# Designing a minibinder for a Pinibacter DUF7674 protein

The target is a DUF7674 domain-containing protein from Pinibacter.

Target sequence: MITSKEANGLLLKSIPKITIKENGIEDAMLAFATYTRQSAQDCDISRIKKCMSVAQELYANGDAELKTLIERVYIPALKQAINRNCAEARLLQIYIPVGLYQLYVMQGFSRD

Starting binder: MKLTEAQEKELAAMVEEELASIVDALLLVKRRRLRKGESLKNIVSKEDIDAHMERIAPHVKDKDPTLEADRLFFRKALRDFEGNN

Predicted starting complex, target first:
Amino acid sequence: MITSKEANGLLLKSIPKITIKENGIEDAMLAFATYTRQSAQDCDISRIKKCMSVAQELYANGDAELKTLIERVYIPALKQAINRNCAEARLLQIYIPVGLYQLYVMQGFSRD
Amino acid sequence: MKLTEAQEKELAAMVEEELASIVDALLLVKRRRLRKGESLKNIVSKEDIDAHMERIAPHVKDKDPTLEADRLFFRKALRDFEGNN
Repeated sequence: MITSKEANGLLLKSIPKITIKENGIEDAMLAFATYTRQSAQDCDISRIKKCMSVAQELYANGDAELKTLIERVYIPALKQAINRNCAEARLLQIYIPVGLYQLYVMQGFSRD
Repeated sequence: MKLTEAQEKELAAMVEEELASIVDALLLVKRRRLRKGESLKNIVSKEDIDAHMERIAPHVKDKDPTLEADRLFFRKALRDFEGNN
């Protein structure tokens, strides 16, 4: 199980170009979401595949805080990136793992 | 979290709409690259498309994760990716 304390190290090791402050896991998750959004804007499929792999690992094996941050910070940012209507950005959906894909499409259900 | 029967049906419809959006995006990118004389090999890999289709198959209409449902989605994605229609 990946703790929220271990997540910063995993992000930095897996995505060396990410800029993470030492303010804790919420700031790290915002930075990760920003990096993913930028990768989608650049239509960089290789970077997107890496981001999706890391996000899946954090969600599947993370503690409760980490899972909540994926659900409430990362997934909404991913949805926003796809809604920019770039044809290449829509291809991001191919790389969303099944567990995250359900969270992604269920964003509409959370509107009450 | 467990979904209601109505939410499961809505999820399946949303997944099918997203598949159609993906196929349309592939065709759009393919046409743009052909106009520019660029290679088609760097759009997305066939392996990545196939892997994604297998992962989402249980959420698509017919809710039966049998080979028939998986084959239908793979055939549609592959035909549209490789062909002109």

All structures and outcomes described here come from computational prediction, and none has been measured in an experiment.

## The surface from I94 to F109 on the target

Round 1. What do E10Q and V44I do to the starting binder?

Result: Computed binding is essentially unchanged, and neither replacement is kept. Binder position 10 loses contact with target F109. In the binder's loop, I44 still rests against target I94 but loses the contact V44 had with L91.

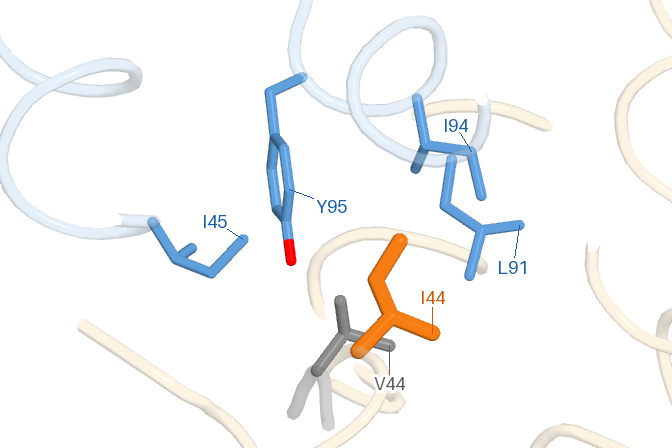
Binder V44I beside target L91, I94 and Y95, with the old side chain gray, the new one orange and target residues blue. Throughout, dashed lines are the polar contacts of just the one model drawn; the discussion ignores those that don't recur across predictions.

Round 2. How does the starting binder fare with M14Y and I56A?

Result: The pair is predicted to strengthen binding, giving a new best design so far. Binder Y14 keeps methionine's contact with target F109, though not with V105, and the small A56 still reaches target Y101. An aromatic neighbor may suit F109, but this round cannot separate the replacements.

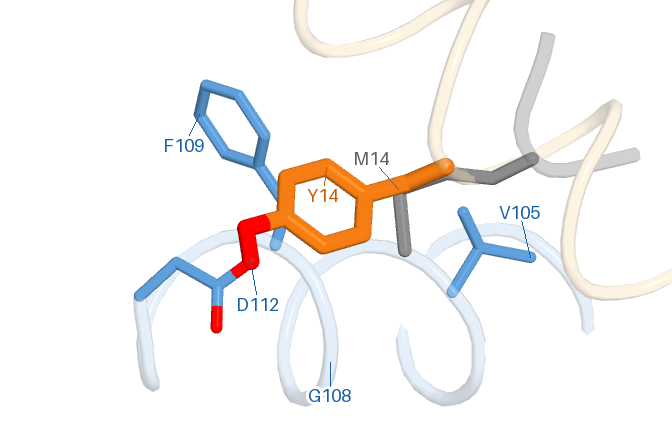
Binder M14Y near target V105, G108 and F109.

Round 3. What follows from E10R and A56L?

Result: The predicted loss is large, so both are discarded. Binder E10 had no stable contact and A56 lay against target Y101, but the variant cannot be placed reliably on the target. Crowding is an uncertain explanation, since the starting binder accommodates isoleucine at 56.

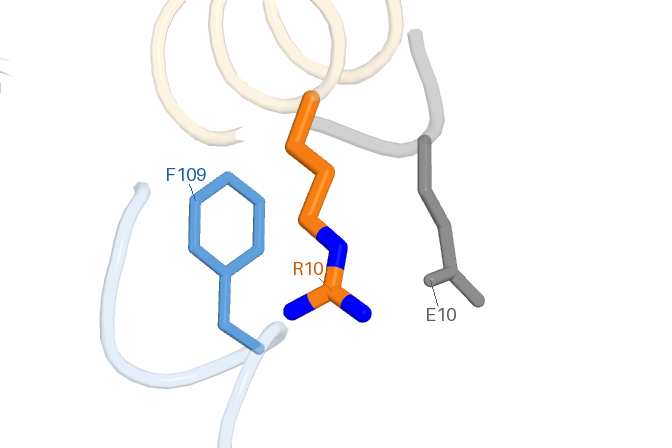
Binder E10R near target F109.

## The target's A87 to I94 helix and its surroundings

Round 4. How do Y14M, A25R and H59F affect binding?

Result: Computed binding drops sharply, with no dependable model of the complex, and the set is rejected. Binder Y14 and H59 had met target F109 and Y101, respectively, while A25 nestled among target A87, R90 and L91. Arginine at 25 is a plausible culprit, bringing bulk and positive charge next to R90.

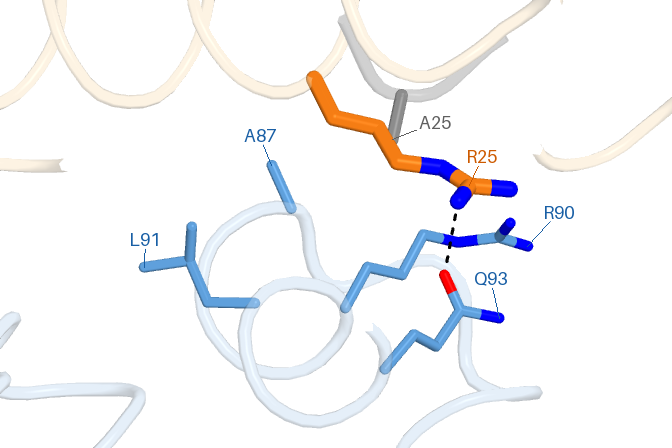
Binder A25R among target A87, R90 and L91.

Round 5. What happens with E10D, S21Q and A25Q?

Result: This variant scores far below the best design so far and is dropped. Its position on the target is uncertain. Binder E10 had no lasting contact, and S21 only grazed target R90 and Q93. Glutamine at 25 is neutral, so if that site is responsible, size may matter even without charge.

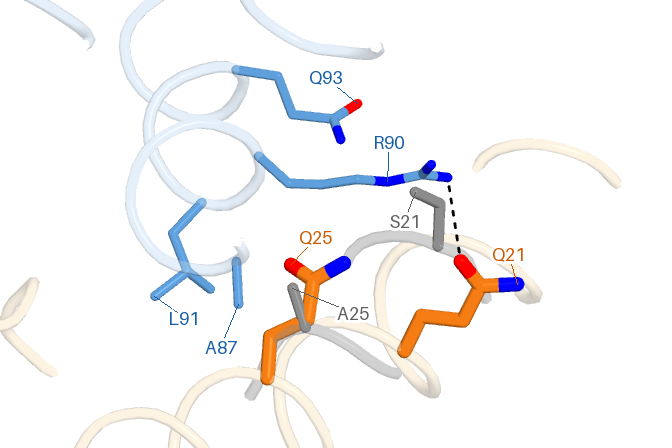
Binder A25Q and S21Q near target A87, R90, L91 and Q93.

Round 6. Where do I22A and A56I leave the design?

Result: They are predicted to weaken binding and are not kept. Binder I22 touched target Q93 and I94, whereas alanine reaches only Q93, and binder D24 loses its salt bridge to target R90. I56 meets target Y101 just as alanine did. Lost hydrophobic contact with I94 may contribute, as may undoing I56A.

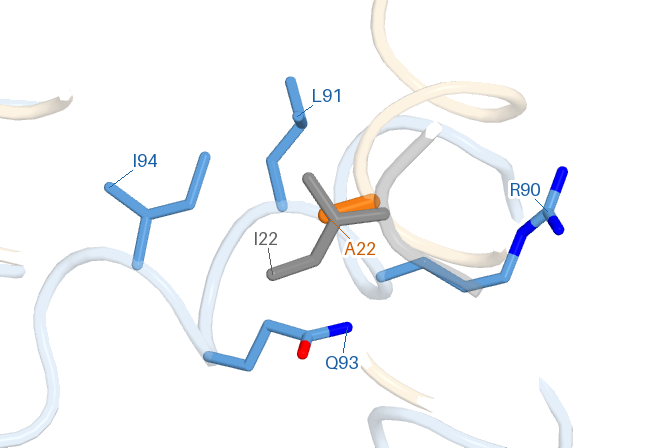
Binder I22A beside target Q93 and I94.

Round 7. What is the effect of I22M, D48G and H52N?

Result: A large predicted loss rules them out, and no reliable binding arrangement emerges. Binder I22 and H52 had both covered target I94, and D48 had hydrogen bonded to target Y95. Changing them together probably disrupts this central patch, and glycine may also loosen the binder's second helix.

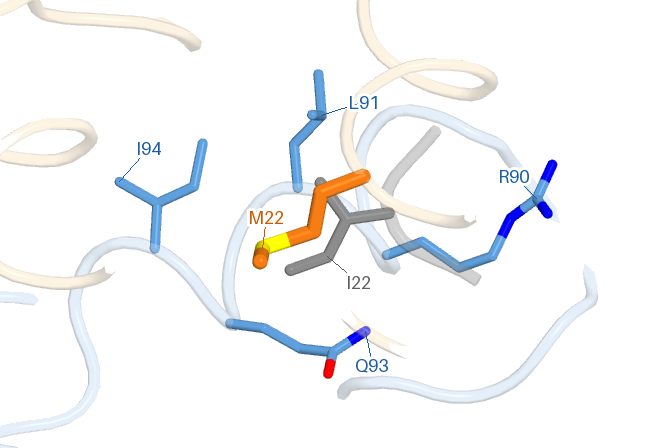
Binder I22M near target L91, Q93 and I94.

Round 8. How does the binder respond to Q7R and A25G?

Result: Computed binding goes down, so the design stays as it was. Binder R7 gains a contact with target F109, but G25 only skims target A87, R90 and L91. The salt bridge from binder D24 to target R90 also disappears. Alanine's methyl group probably fills a small space and steadies the helix.

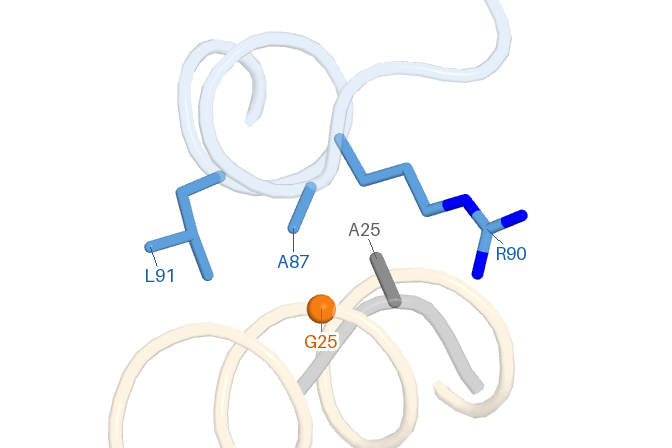
Binder A25G facing target A87, R90 and L91.

Round 9. What comes of combining Y14M with I22A?

Result: The combination scores below the best design so far and is set aside. The binder sits differently, with position 14 no longer holding target F109 and position 22 no longer holding target Q93 and I94. Both variants carrying I22A show a predicted loss, although neither tests it alone.

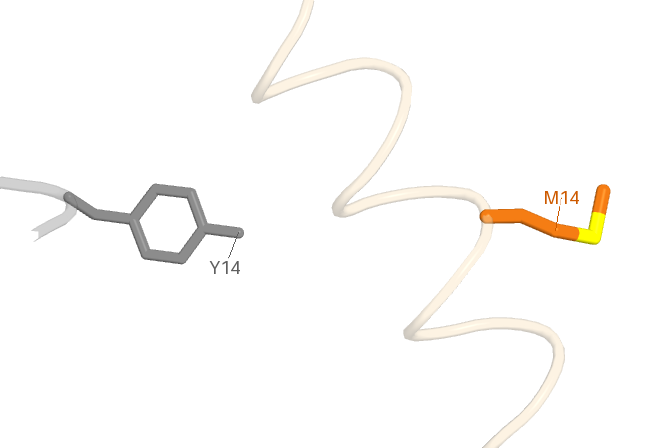
Binder Y14M, with the old binder laid onto the new pose.

## Around target Q93 and Y101

Round 10. What do E18M and E82D change?

Result: They bring a predicted gain and are carried forward. Binder E18 only brushed target Q93, while M18 lies against Q93, Y101, Y104 and V105. A flexible, nonpolar side chain should suit this largely hydrophobic patch better than a charged one. Binder position 82 has no stable target contact before or after, making M18 the likelier contributor.

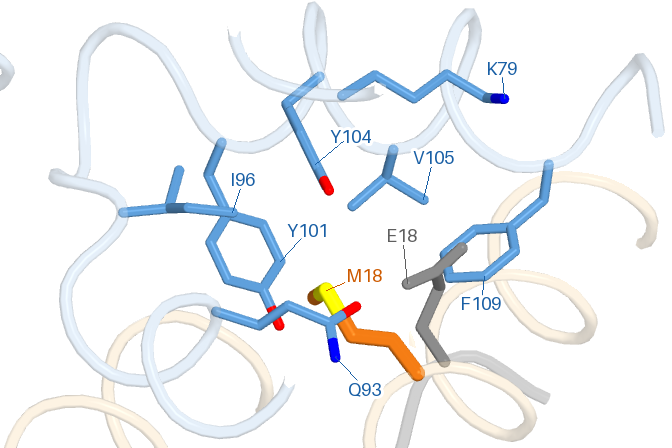
Binder E18M among target Q93, Y101, Y104 and V105.

Round 11. How do H52R and R55Y fare on the binder's second helix?

Result: They are predicted to weaken binding greatly, leaving no trustworthy placement, and are rejected. Binder H52 had hydrogen bonded to target Y101 and the backbone of Q93 and I94. Binder R55 had bonded to the backbone of target I94 and I96 while lying along P97, V98 and Y101. The new side chains probably cannot reproduce that geometry.

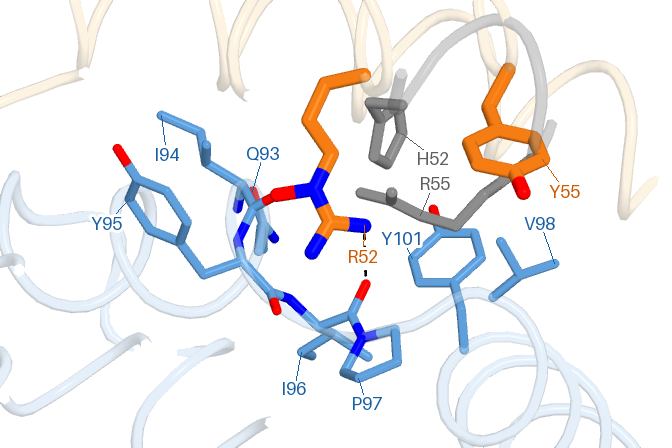
Binder H52R and R55Y near target I94, I96, P97, V98 and Y101.

Round 12. What about the hydrophobic replacements L3I, I22L and A25V?

Result: Computed binding falls steeply, the complex becomes uncertain, and none is kept. Binder L3 made only a glancing contact with target Q102, but I22 and A25 sat snugly against the target helix carrying L91 and I94. Shape may be decisive there, since valine adds bulk and leucine moves the branch point.

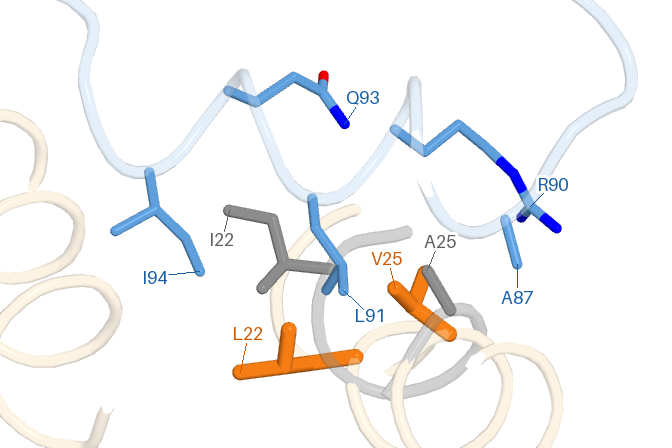
Binder A25V and I22L, laid onto the earlier pose, near target A87, R90, L91, Q93 and I94.

Round 13. What do E16L, L28I and H59F do together?

Result: The variant scores above the best design so far and takes its place. Binder F59 extends histidine's contact with target Y101 to Q102 and V105, although binder L11 and V15 lose their hold on V105. Binder position 28 still meets target A87, and position 16 remains without stable contact. The broader coverage by F59 could help, but it is not tested alone.

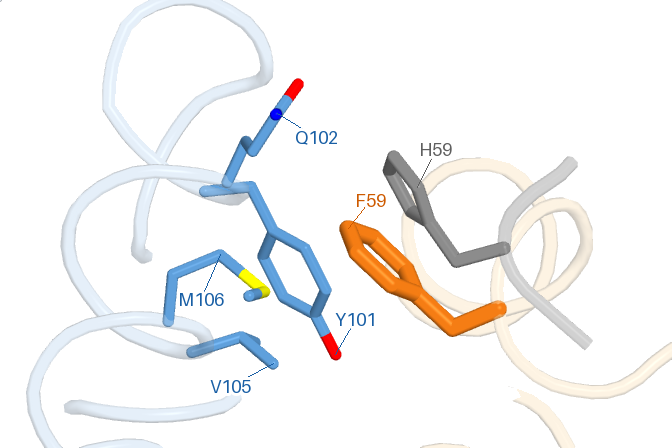
Binder H59F beside target Y101, Q102 and V105.

## The edges of the interface

Round 14. How does the design fare with V15L and N42I?

Result: There is a large predicted loss, and both are dropped. Binder L15 presses more fully against target Y101 and V105, and I42 settles against target C43 and E88. Meanwhile, binder L11 loses target M106 and binder F59 loses target V105. The added contacts may displace useful ones, though this hardly explains the size of the loss.

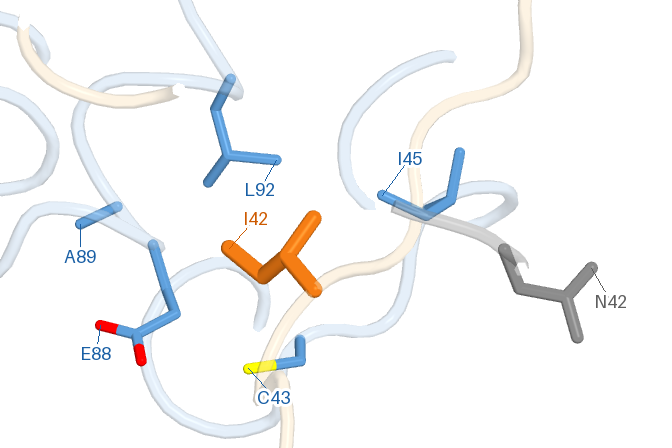
Binder N42I near target C43, I45 and E88, with the old binder laid onto the new pose.

Round 15. What is the outcome of M1E and R33K?

Result: The variant scores about level with the best design so far, which stays. Binder position 1 gives up a faint contact with target M106, and position 33 loses target C43. These peripheral contacts appear dispensable.

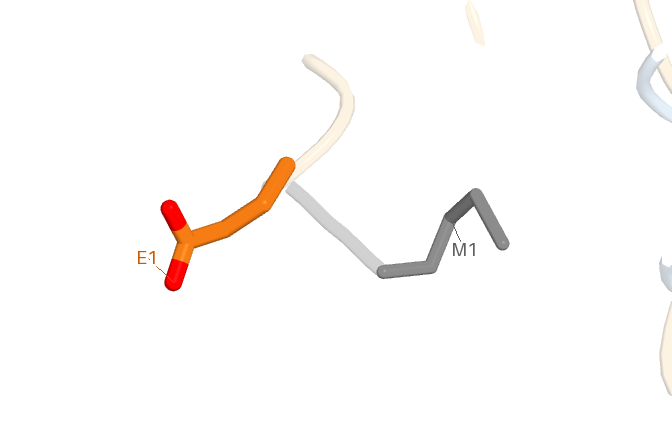
Binder M1E, with the old binder laid onto the new pose.

Round 16. What happens with L27A and F59H?

Result: Computed binding hardly moves, and neither is adopted. Binder position 27 has no stable target contact either way. H59 keeps target Y101 but gives up Q102 and V105, while binder L11 regains V105. This weakens the case that F59 alone explains the predicted gain in round 13.

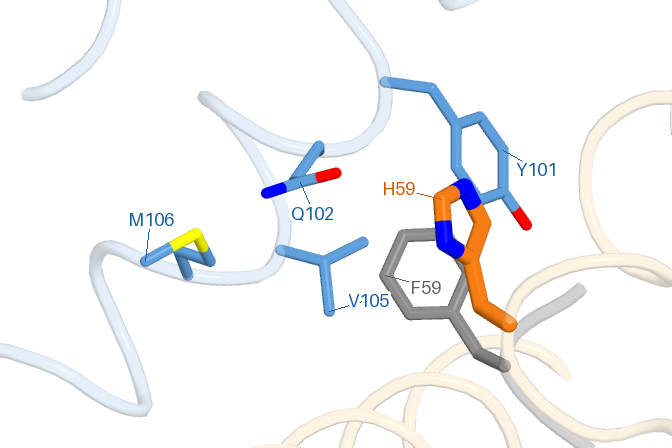
Binder F59H beside target Y101, Q102 and V105.

Round 17. How do L11I and V29L compare with the residues they replace?

Result: No clear change in binding is predicted, so L11 and V29 remain. Binder I11 meets target M106 and F109 as leucine did, and L29 adds target L91 to its contacts with A87 and E88. Both sites seem tolerant of similar hydrophobic side chains.

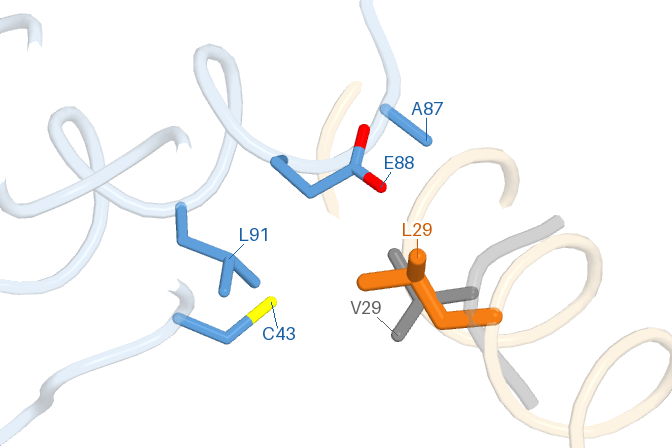
Binder V29L near target A87, E88 and L91.

Round 18. What do Q7E and D70L do?

Result: Computed binding goes up, and both are kept. Binder position 7 only grazes target F109 before and after, and position 70, on the third helix, has no stable target contact. Binder V29 gains target L91, but the contacts offer no clear explanation.

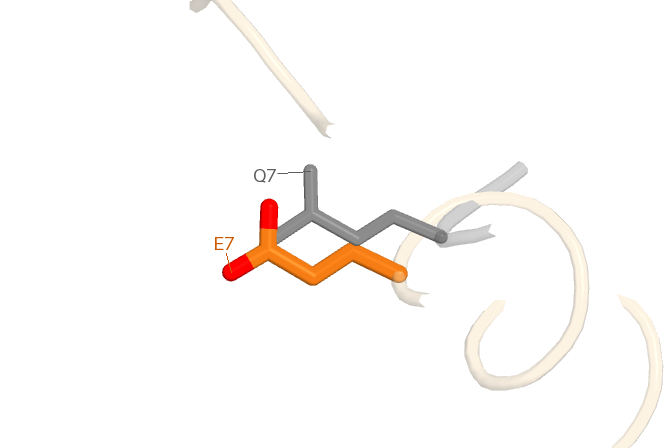
Close-up of binder Q7E.

Round 19. What follows from V15N and D48F?

Result: The pair scores far below the best design so far and is discarded, with no convincing model of the complex. Binder V15 had lightly touched target V105, and D48 had formed a salt bridge with target K49 while resting against Y95. Phenylalanine cannot make that bridge, and asparagine puts a polar group near a hydrophobic surface. Either could be costly.

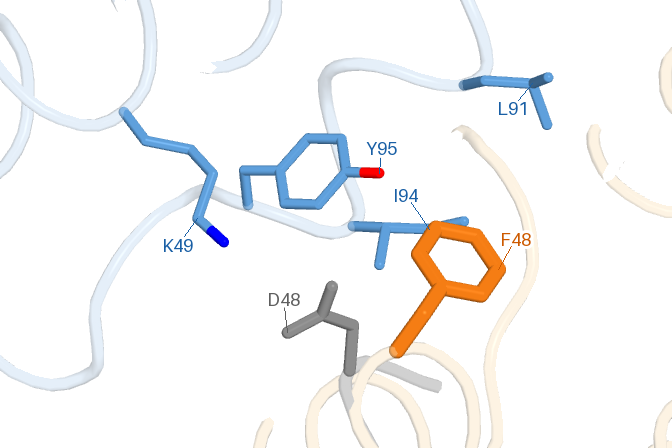
Binder D48F, laid onto the earlier pose, near target K49, I94 and Y95.

## The complete interface

The overall best design comes from round 18. It carries Q7E, M14Y, E16L, E18M, L28I, I56A, H59F, D70L and E82D, and scores far above the starting binder, with a confidently predicted interface.

Final binder: MKLTEAEEKELAAYVLEMLASIVDALLIVKRRRLRKGESLKNIVSKEDIDAHMERAAPFVKDKDPTLEALRLFFRKALRDFDGNN

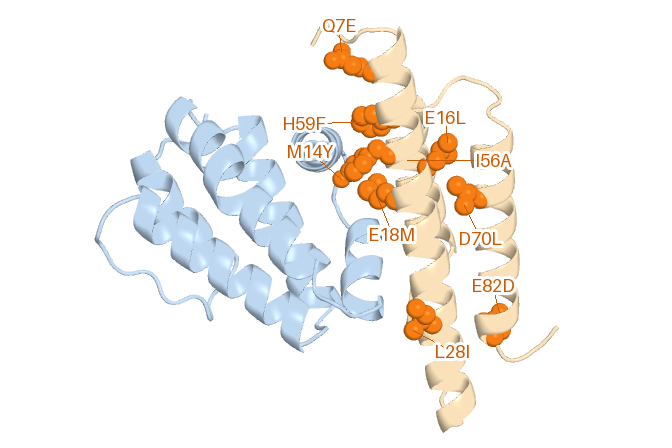
The whole final complex, with the target pale blue, the binder pale orange and side chains that differ from the start as orange spheres.

The predictions favor a close hydrophobic fit along the target's A87 to I94 helix. Alanine at binder position 25 and isoleucine at 22 form its center, flanked by L26, I28 and V29. Binder D24 and R32 add salt bridges to target R90 and E88.

On the binder's second helix, the models favor polar side chains: D48 for target K49, H52 for target Y101, and R55 for the backbone of target I94 and I96. Beside them, A56 suffices against Y101, and position 59 accepts phenylalanine or histidine.

Toward target V105, M106 and F109, the favored binder residues are leucine or isoleucine at 11 and tyrosine at 14. Methionine is favored at 18, although in the final model it retains only its contact with target Q93.

The predictions argue against enlarging A25 or reducing it to glycine, and against replacing V15, I22, D48, H52 or R55. Each of these was changed alongside other binder residues, so the individual costs remain inferences.